The target is the exodeoxyribonuclease 7 small subunit from Alicyclobacillaceae: MTPKETDNSDLTFELAMRRLEETVRLLEAGELTLSDSIERYKEAMQLVQFCRTQLDRAELEIERLLAEDGADKEENGA

The starting binder is a nanobody (VHH): QVQLQESGGGLVQPGGSLRLSCAASGFTFRNYWMSWVRQAPEKGLEWVSTIELDSSNTYYKDSVKGRFTVSRDNAKNTLYLQMNSLKPEDAAQYYCAREKFTPTGSFLSQIDLRGQGTQVTVSS

Backbone model:
Amino acid sequence: MTPKETDNSDLTFELAMRRLEETVRLLEAGELTLSDSIERYKEAMQLVQFCRTQLDRAELEIERLLAEDGADKEENGA
Amino acid sequence: QVQLQESGGGLVQPGGSLRLSCAASGFTFRNYWMSWVRQAPEKGLEWVSTIELDSSNTYYKDSVKGRFTVSRDNAKNTLYLQMNSLKPEDAAQYYCAREKFTPTGSFLSQIDLRGQGTQVTVSS
């Protein structure tokens, strides 16, 4: 994980997952009003999208590292 | 009426301690992550600490880690910040803040409500 600005001020994947887990638990408890439930559902969807973006960024970094390793192997195999 | 009211600020010497309190009303306090943020004169707002719904995890700006402790009492709708080993750079207006997720990914961007603040002054 390589945050760009201040590490302890940014929402990380792990924190977002924690928040998503809590939001789902609130929805499952069945004690929210309809309007509160709709708001929390929207929050959960935004959290899922945030977490997905973080995973996509990690996947791209892994693909970059593998491409660098593969290029080294091709050069040596010539 | 949704409201956050901070208290407990004051004047303290370097190395001293203060305990800030924040009384919440008008919303279901236990359902929100809560934060402390601060602002020194002529500076921007700075995130200090965040606590989850039931105190299971706490998060701190690096410069206060080990010196500050955030806590909450959901039965009393109250958020706390214990500040130890205070330094002149900690002097600021401290705000209690409620968080609501936004996709921008920073703790400051998550704040949708804050109180009027309480002043912390550190001088020798």

The site takes in two helical stretches of the target, one carrying L15, A16, R18, R19, E22, T23 and L26, the other R40, E43, Q46, L47 and F50. Target loops add D7, S9, D10, L11, E31 and L32. Residues are numbered sequentially along each chain, with no antibody scheme applied.

All structures and binding effects described here are computed, and none has been measured. Each round makes a substitution in the baseline, the best design so far. The first baseline is the starting nanobody, which cannot be placed reliably on the target.

Round 1 makes N31->F in CDR1 and is predicted to be neutral. The nanobody lacks a dependable binding position with either the small amide or the aromatic ring, so there are no contacts to compare and little can be concluded about the position. N31 stays.

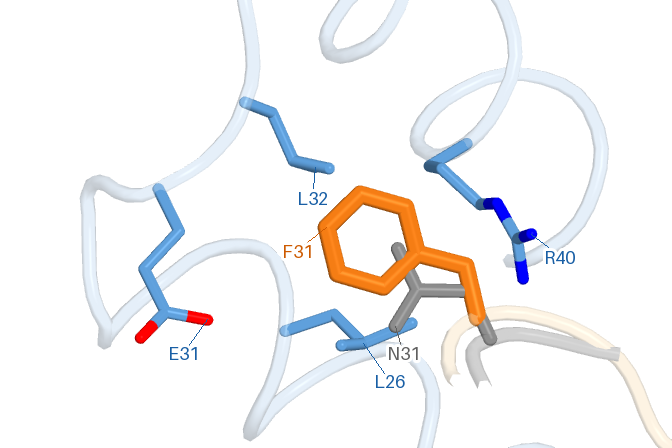
N31->F near target L26, E31, L32 and R40, with the old side chain in gray, the new one in orange and target residues in blue. The close-ups each come from a single predicted structure, whose polar contacts are dashed; a bond that most other predictions lack is treated as absent in the text.

In round 2, Y59->L in CDR2 outperforms the baseline in silico. The complex now has a well-defined arrangement, in which binder L59 rests against target L15. A leucine may suit this hydrophobic spot better than a bulky ring with a polar tip, although there is no trustworthy view of what the tyrosine does. L59 is carried forward.

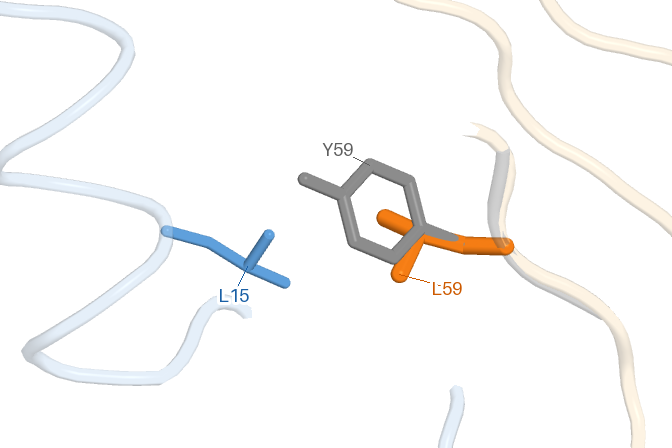
Y59->L beside target L15.

Round 3, E52->Y in CDR2, is favored by the calculation. The glutamate forms a salt bridge with target R18 but also lies near the negative charge of target E22. The tyrosine lies against target R18, R19 and E22, and hydrogen-bonds to R19 and the backbone of L15. Relief of the repulsion, together with a ring that covers these long side chains, probably outweighs the lost salt bridge.

Other contacts shift too. Binder W33 moves from target L11 to E43, the binder's L53 backbone gains a hydrogen bond to target E22, and binder K61 pairs with target D7. Binder N57 leaves target R18, and the binder's E99 backbone loses its bond to target R19. Y52 joins the baseline.

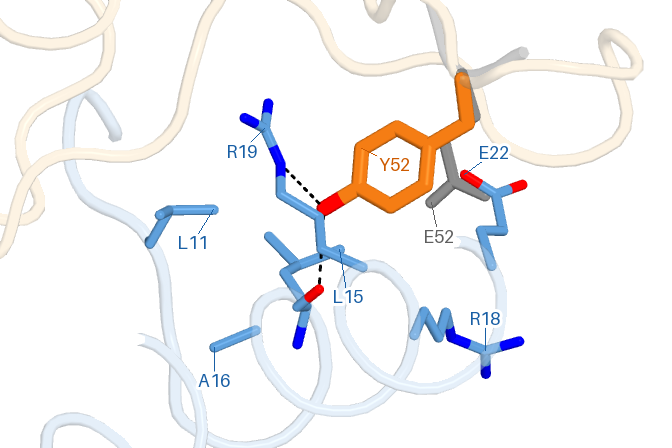
E52->Y among target L11, L15, A16, R18, R19 and E22.

Round 4 tries P103->L in CDR3, which is predicted to be strongly deleterious. The proline only grazes target Q46 and F50, whereas the leucine presses against both and reaches Q49. Meanwhile, binder W33 loses its packing with target E43, and binder Y52 loses its hydrogen bonds to target L15 and R19. The larger side chain seems to gain local contact by disturbing the fit elsewhere. P103 is kept.

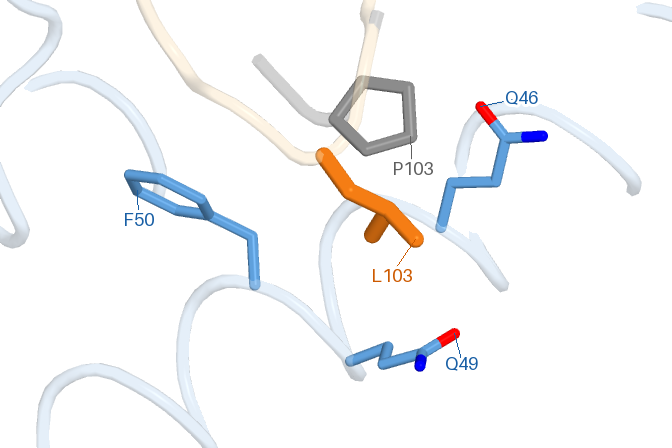
P103->L with target Q46, Q49 and F50.

With F107->L in CDR3, round 5 underperforms in silico. Both residues lie along target S9, D10 and L11 and make a backbone-to-backbone hydrogen bond with S9. The other changes even look helpful: binder Y52 gains packing with target L15, and binder D54 exchanges a like-charge approach to target E22 for a backbone hydrogen bond. The contacts do not explain the decline, and F107 stays.

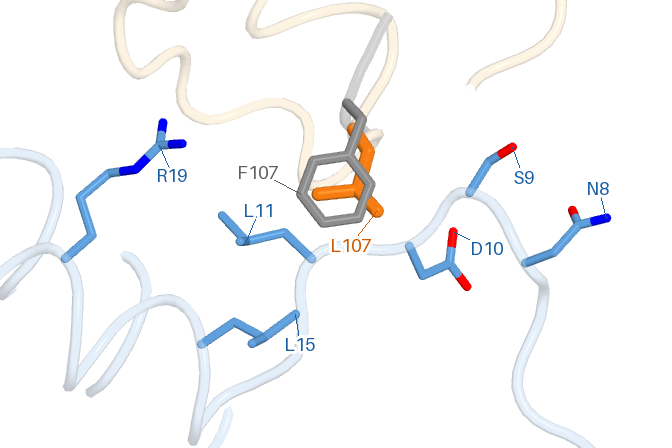
F107->L alongside target N8, S9, D10, L11, L15 and R19.

Round 6 makes F107->Y at the same position and is heavily disfavored by the calculation. Phenylalanine fits along the target loop from S9 to L11, but with tyrosine the nanobody has no reliable placement. Since the only difference is a hydroxyl, the space around the ring tip may be too tight or too nonpolar for it. The baseline is unchanged.

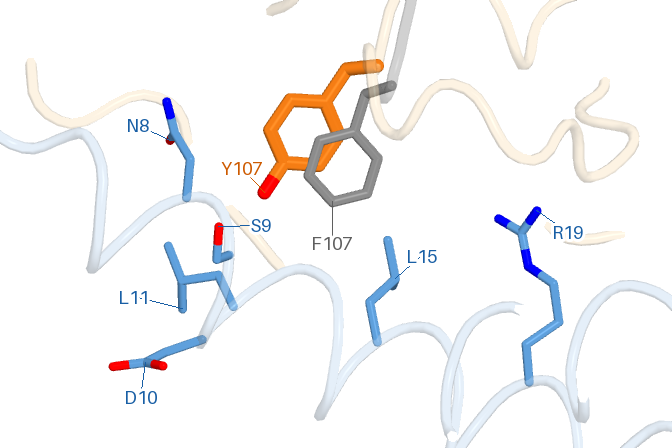
F107->Y alongside target N8, S9, D10, L11, L15 and R19.

In round 7, P103->T in CDR3 underperforms by a wide margin in silico. The complex becomes uncertain, a large effect for a proline that only brushes target Q46 and F50. As both leucine and threonine fare badly, the proline's value probably lies in restricting the backbone and shaping CDR3. It is retained.

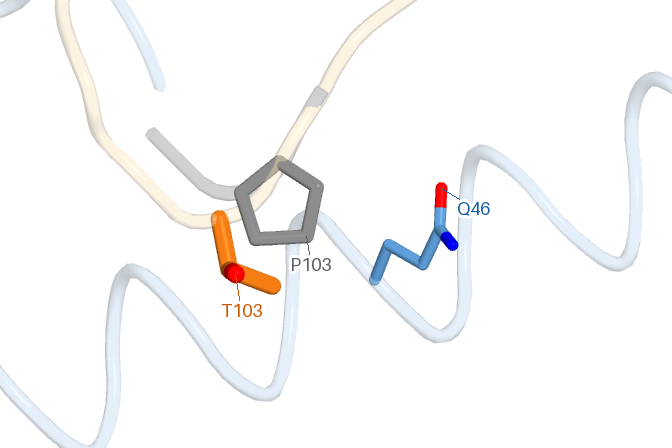
P103->T next to target Q46.

Round 8 introduces Q110->W in CDR3, and the calculation strongly disfavors it. The glutamine makes glancing contact with target L11 and R19, while the tryptophan variant cannot be positioned with confidence. Light contact need not mean spare room, and the indole may simply be too large here. Q110 stays.

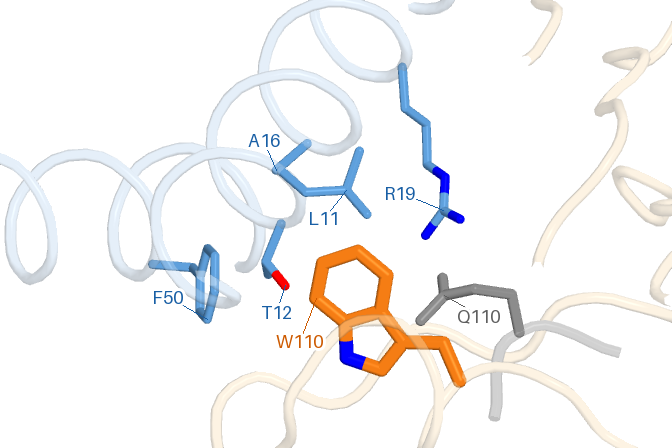
Q110->W among target L11, T12, A16, R19 and F50.

D54->R, the CDR2 substitution of round 9, is predicted to be highly deleterious. Binder D54 sits close to the like charge of target E22, so a positive residue might be expected to help. Instead, no dependable complex emerges, leaving no contacts to explain the result. Arginine's length or the nearby target R25 could be responsible. D54 is kept.

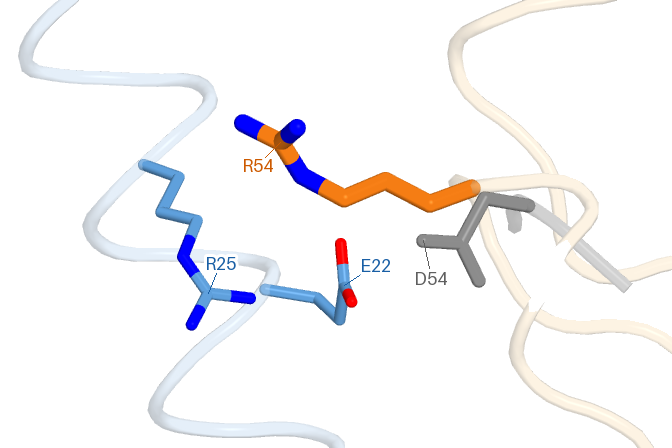
D54->R near target E22 and R25.

Round 10 makes F101->L in CDR3 and badly underperforms in silico. The phenylalanine nestles among target L11, E43, Q46, L47 and F50, and its backbone hydrogen-bonds to E43, so it engages a target loop and a helix at once. With leucine, the binding mode is unresolved. A smaller, nonplanar side chain probably cannot fill the same space, and the substitution is dropped.

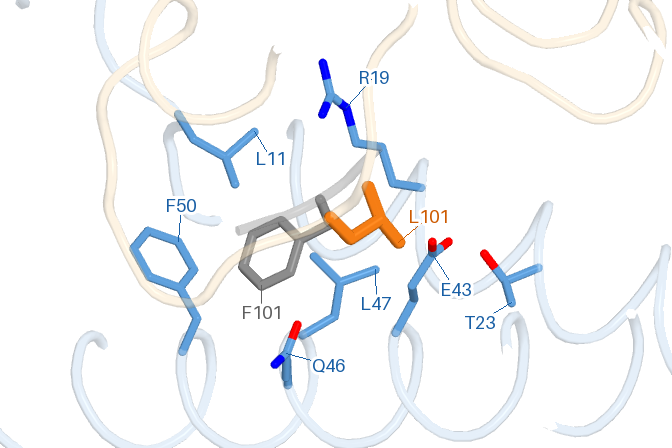
F101->L amid target L11, R19, T23, E43, Q46, L47 and F50.

In round 11, F101->Y is predicted to be severely deleterious. The ring is preserved, yet the nanobody again has no credible position. Burying a hydroxyl near target L11, L47 and F50 could crowd the site or leave a polar group without a partner. Taken with the leucine result, this suggests a need for both the shape and the nonpolar character of F101, which stays.

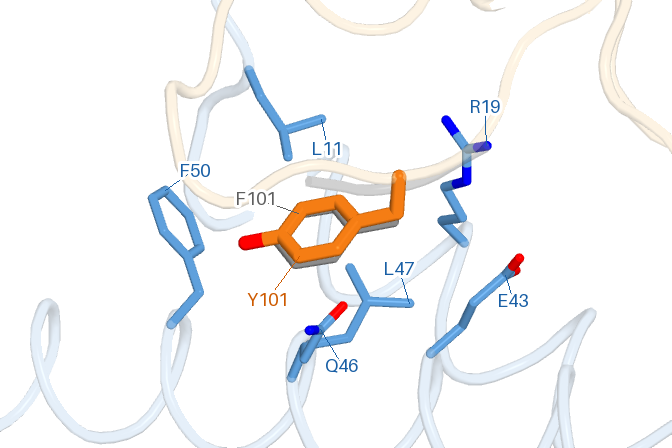
F101->Y amid target L11, R19, E43, Q46, L47 and F50.

Round 12, W33->T in CDR1, is sharply disfavored by the calculation. The tryptophan lies against target R19 and E43 and hydrogen-bonds to E22, spanning both helical stretches. The threonine variant gives no reliable complex. Its short side chain presumably matches neither the indole's broad surface nor its reach as a hydrogen-bond donor. W33 remains.

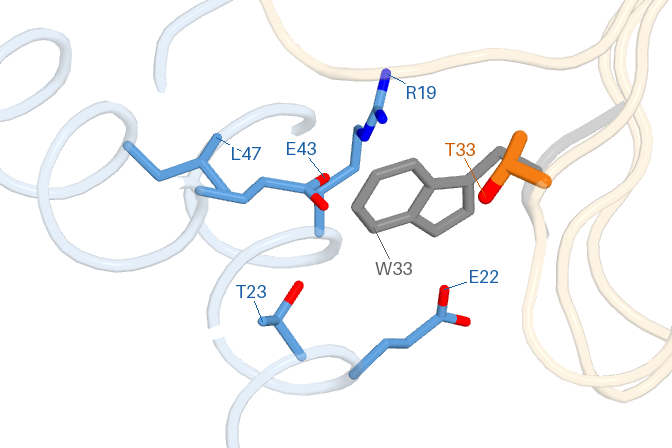
W33->T with target R19, E22, T23, E43 and L47.

With L53->N in CDR2, round 13 greatly underperforms in silico. The leucine contacts target E22 and L26, with its backbone hydrogen-bonded to E22. The asparagine variant is modelled in a different arrangement, where N53 meets target L60, outside the site. Hydrophobic contact near target L26 may help hold the original orientation, and L53 is kept.

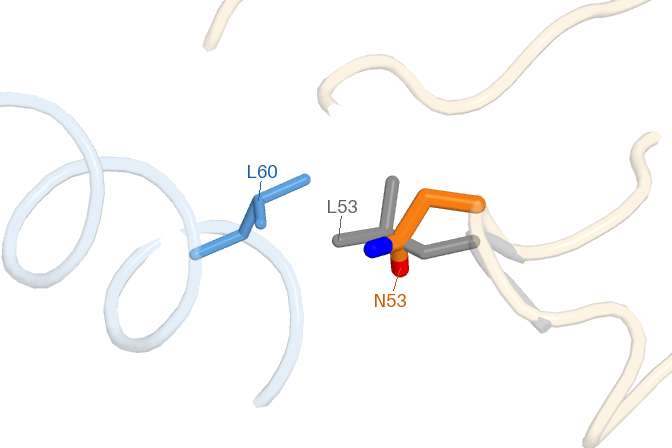
L53->N near target L60, with the old binder superimposed on the new pose.

Round 14 tries Y32->W in CDR1, and the calculation shows no clear preference. Either ring only skims target R40. The position appears peripheral, with the larger aromatic finding nothing more to engage, so the baseline keeps Y32.

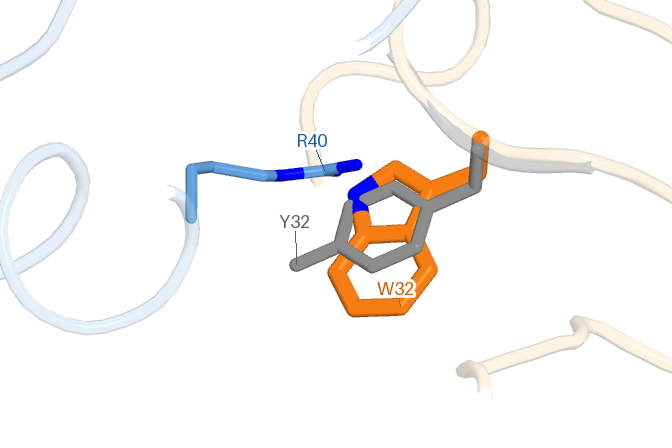
Y32->W beside target R40.

In round 15, N31->D in CDR1 is predicted to be strongly deleterious. The asparagine rests on target L26, and its backbone hydrogen-bonds to target R40. Aspartate has nearly the same shape, yet leaves the complex poorly defined. A negative charge may be costly beside target L26 and L32, with target D36 also nearby. The neutral result for phenylalanine in round 1 comes from a design with no settled interface to lose. N31 stays.

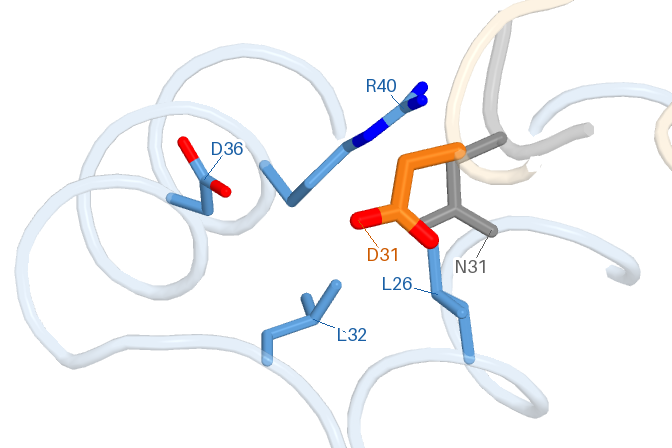
N31->D near target L26, L32, D36 and R40.

Round 16 makes L59->V in CDR2, which is predicted to be beneficial. Valine preserves the leucine's contact with target L15. Elsewhere, binder D54 gains a backbone hydrogen bond to target E22, and their negative charges are no longer close. The progression from tyrosine to leucine to valine suggests that a compact hydrophobic residue lets CDR2 settle better. The D54 shift is an incomplete explanation, since it also accompanies the decline in round 5. V59 enters the baseline.

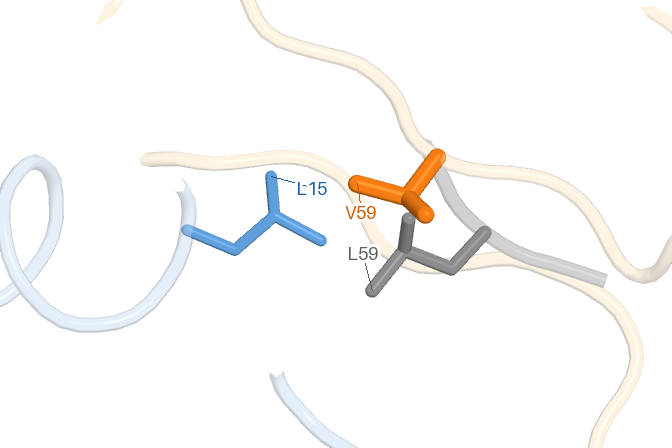
L59->V beside target L15.

Round 17, N31->G in CDR1, is heavily disfavored by the calculation. Glycine keeps only faint contact with target L26 and R40, and the backbone hydrogen bond to R40 disappears. Binder Y52 also loses its bond to target R19, as does the binder's D54 backbone to target E22. Lost packing and added flexibility may loosen CDR1 and its neighbor CDR2. Together with the aspartate result, this points to a need for an uncharged side chain at this position. N31 is retained.

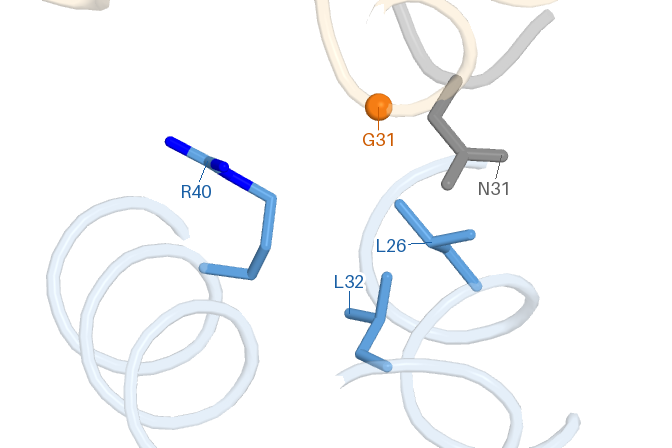
N31->G near target L26, L32 and R40.

The best design overall is that of round 16, which differs from the start by E52->Y and Y59->V. It far outperforms the starting nanobody in silico, and its interface is predicted with confidence.

Its sequence is: QVQLQESGGGLVQPGGSLRLSCAASGFTFRNYWMSWVRQAPEKGLEWVSTIYLDSSNTVYKDSVKGRFTVSRDNAKNTLYLQMNSLKPEDAAQYYCAREKFTPTGSFLSQIDLRGQGTQVTVSS

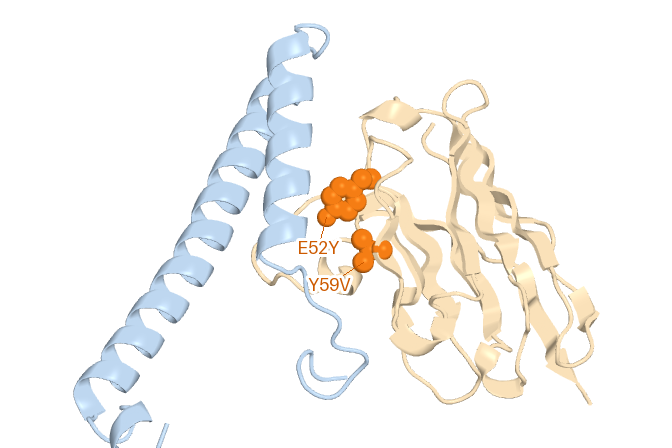
The whole final complex, with the target in pale blue, the binder in pale orange and the side chains that differ from the start as orange spheres.

Against this target, the predictions favor a binder built around aromatic residues at positions 33, 52, 101 and 107. W33 and Y52 combine broad packing with hydrogen bonds around target R19 and E22. F101 fits among target L11, L47 and F50, while F107 follows the target loop from S9 to L11 and reaches L15. At both 101 and 107, phenylalanine is preferred to leucine and tyrosine.

Around them, the calculation favors a compact hydrophobic residue at 59 against target L15, leucine at 53 and asparagine at 31 against target L26, and proline at 103. The modelled interface also has salt bridges from binder K61 to target D7 and from binder E99 to target R19, a backbone pairing of binder G105 with target L11, and packing of binder W47 against target S9, though none of these positions is varied.

The predictions argue against glutamate at 52 beside target E22, tyrosine at 59, aspartate or glycine at 31, and small polar replacements at 33 or 53. They also disfavor arginine at 54, despite its apparent charge match, and added bulk at 103 or 110, even though the existing side chains there make only modest contact with the target.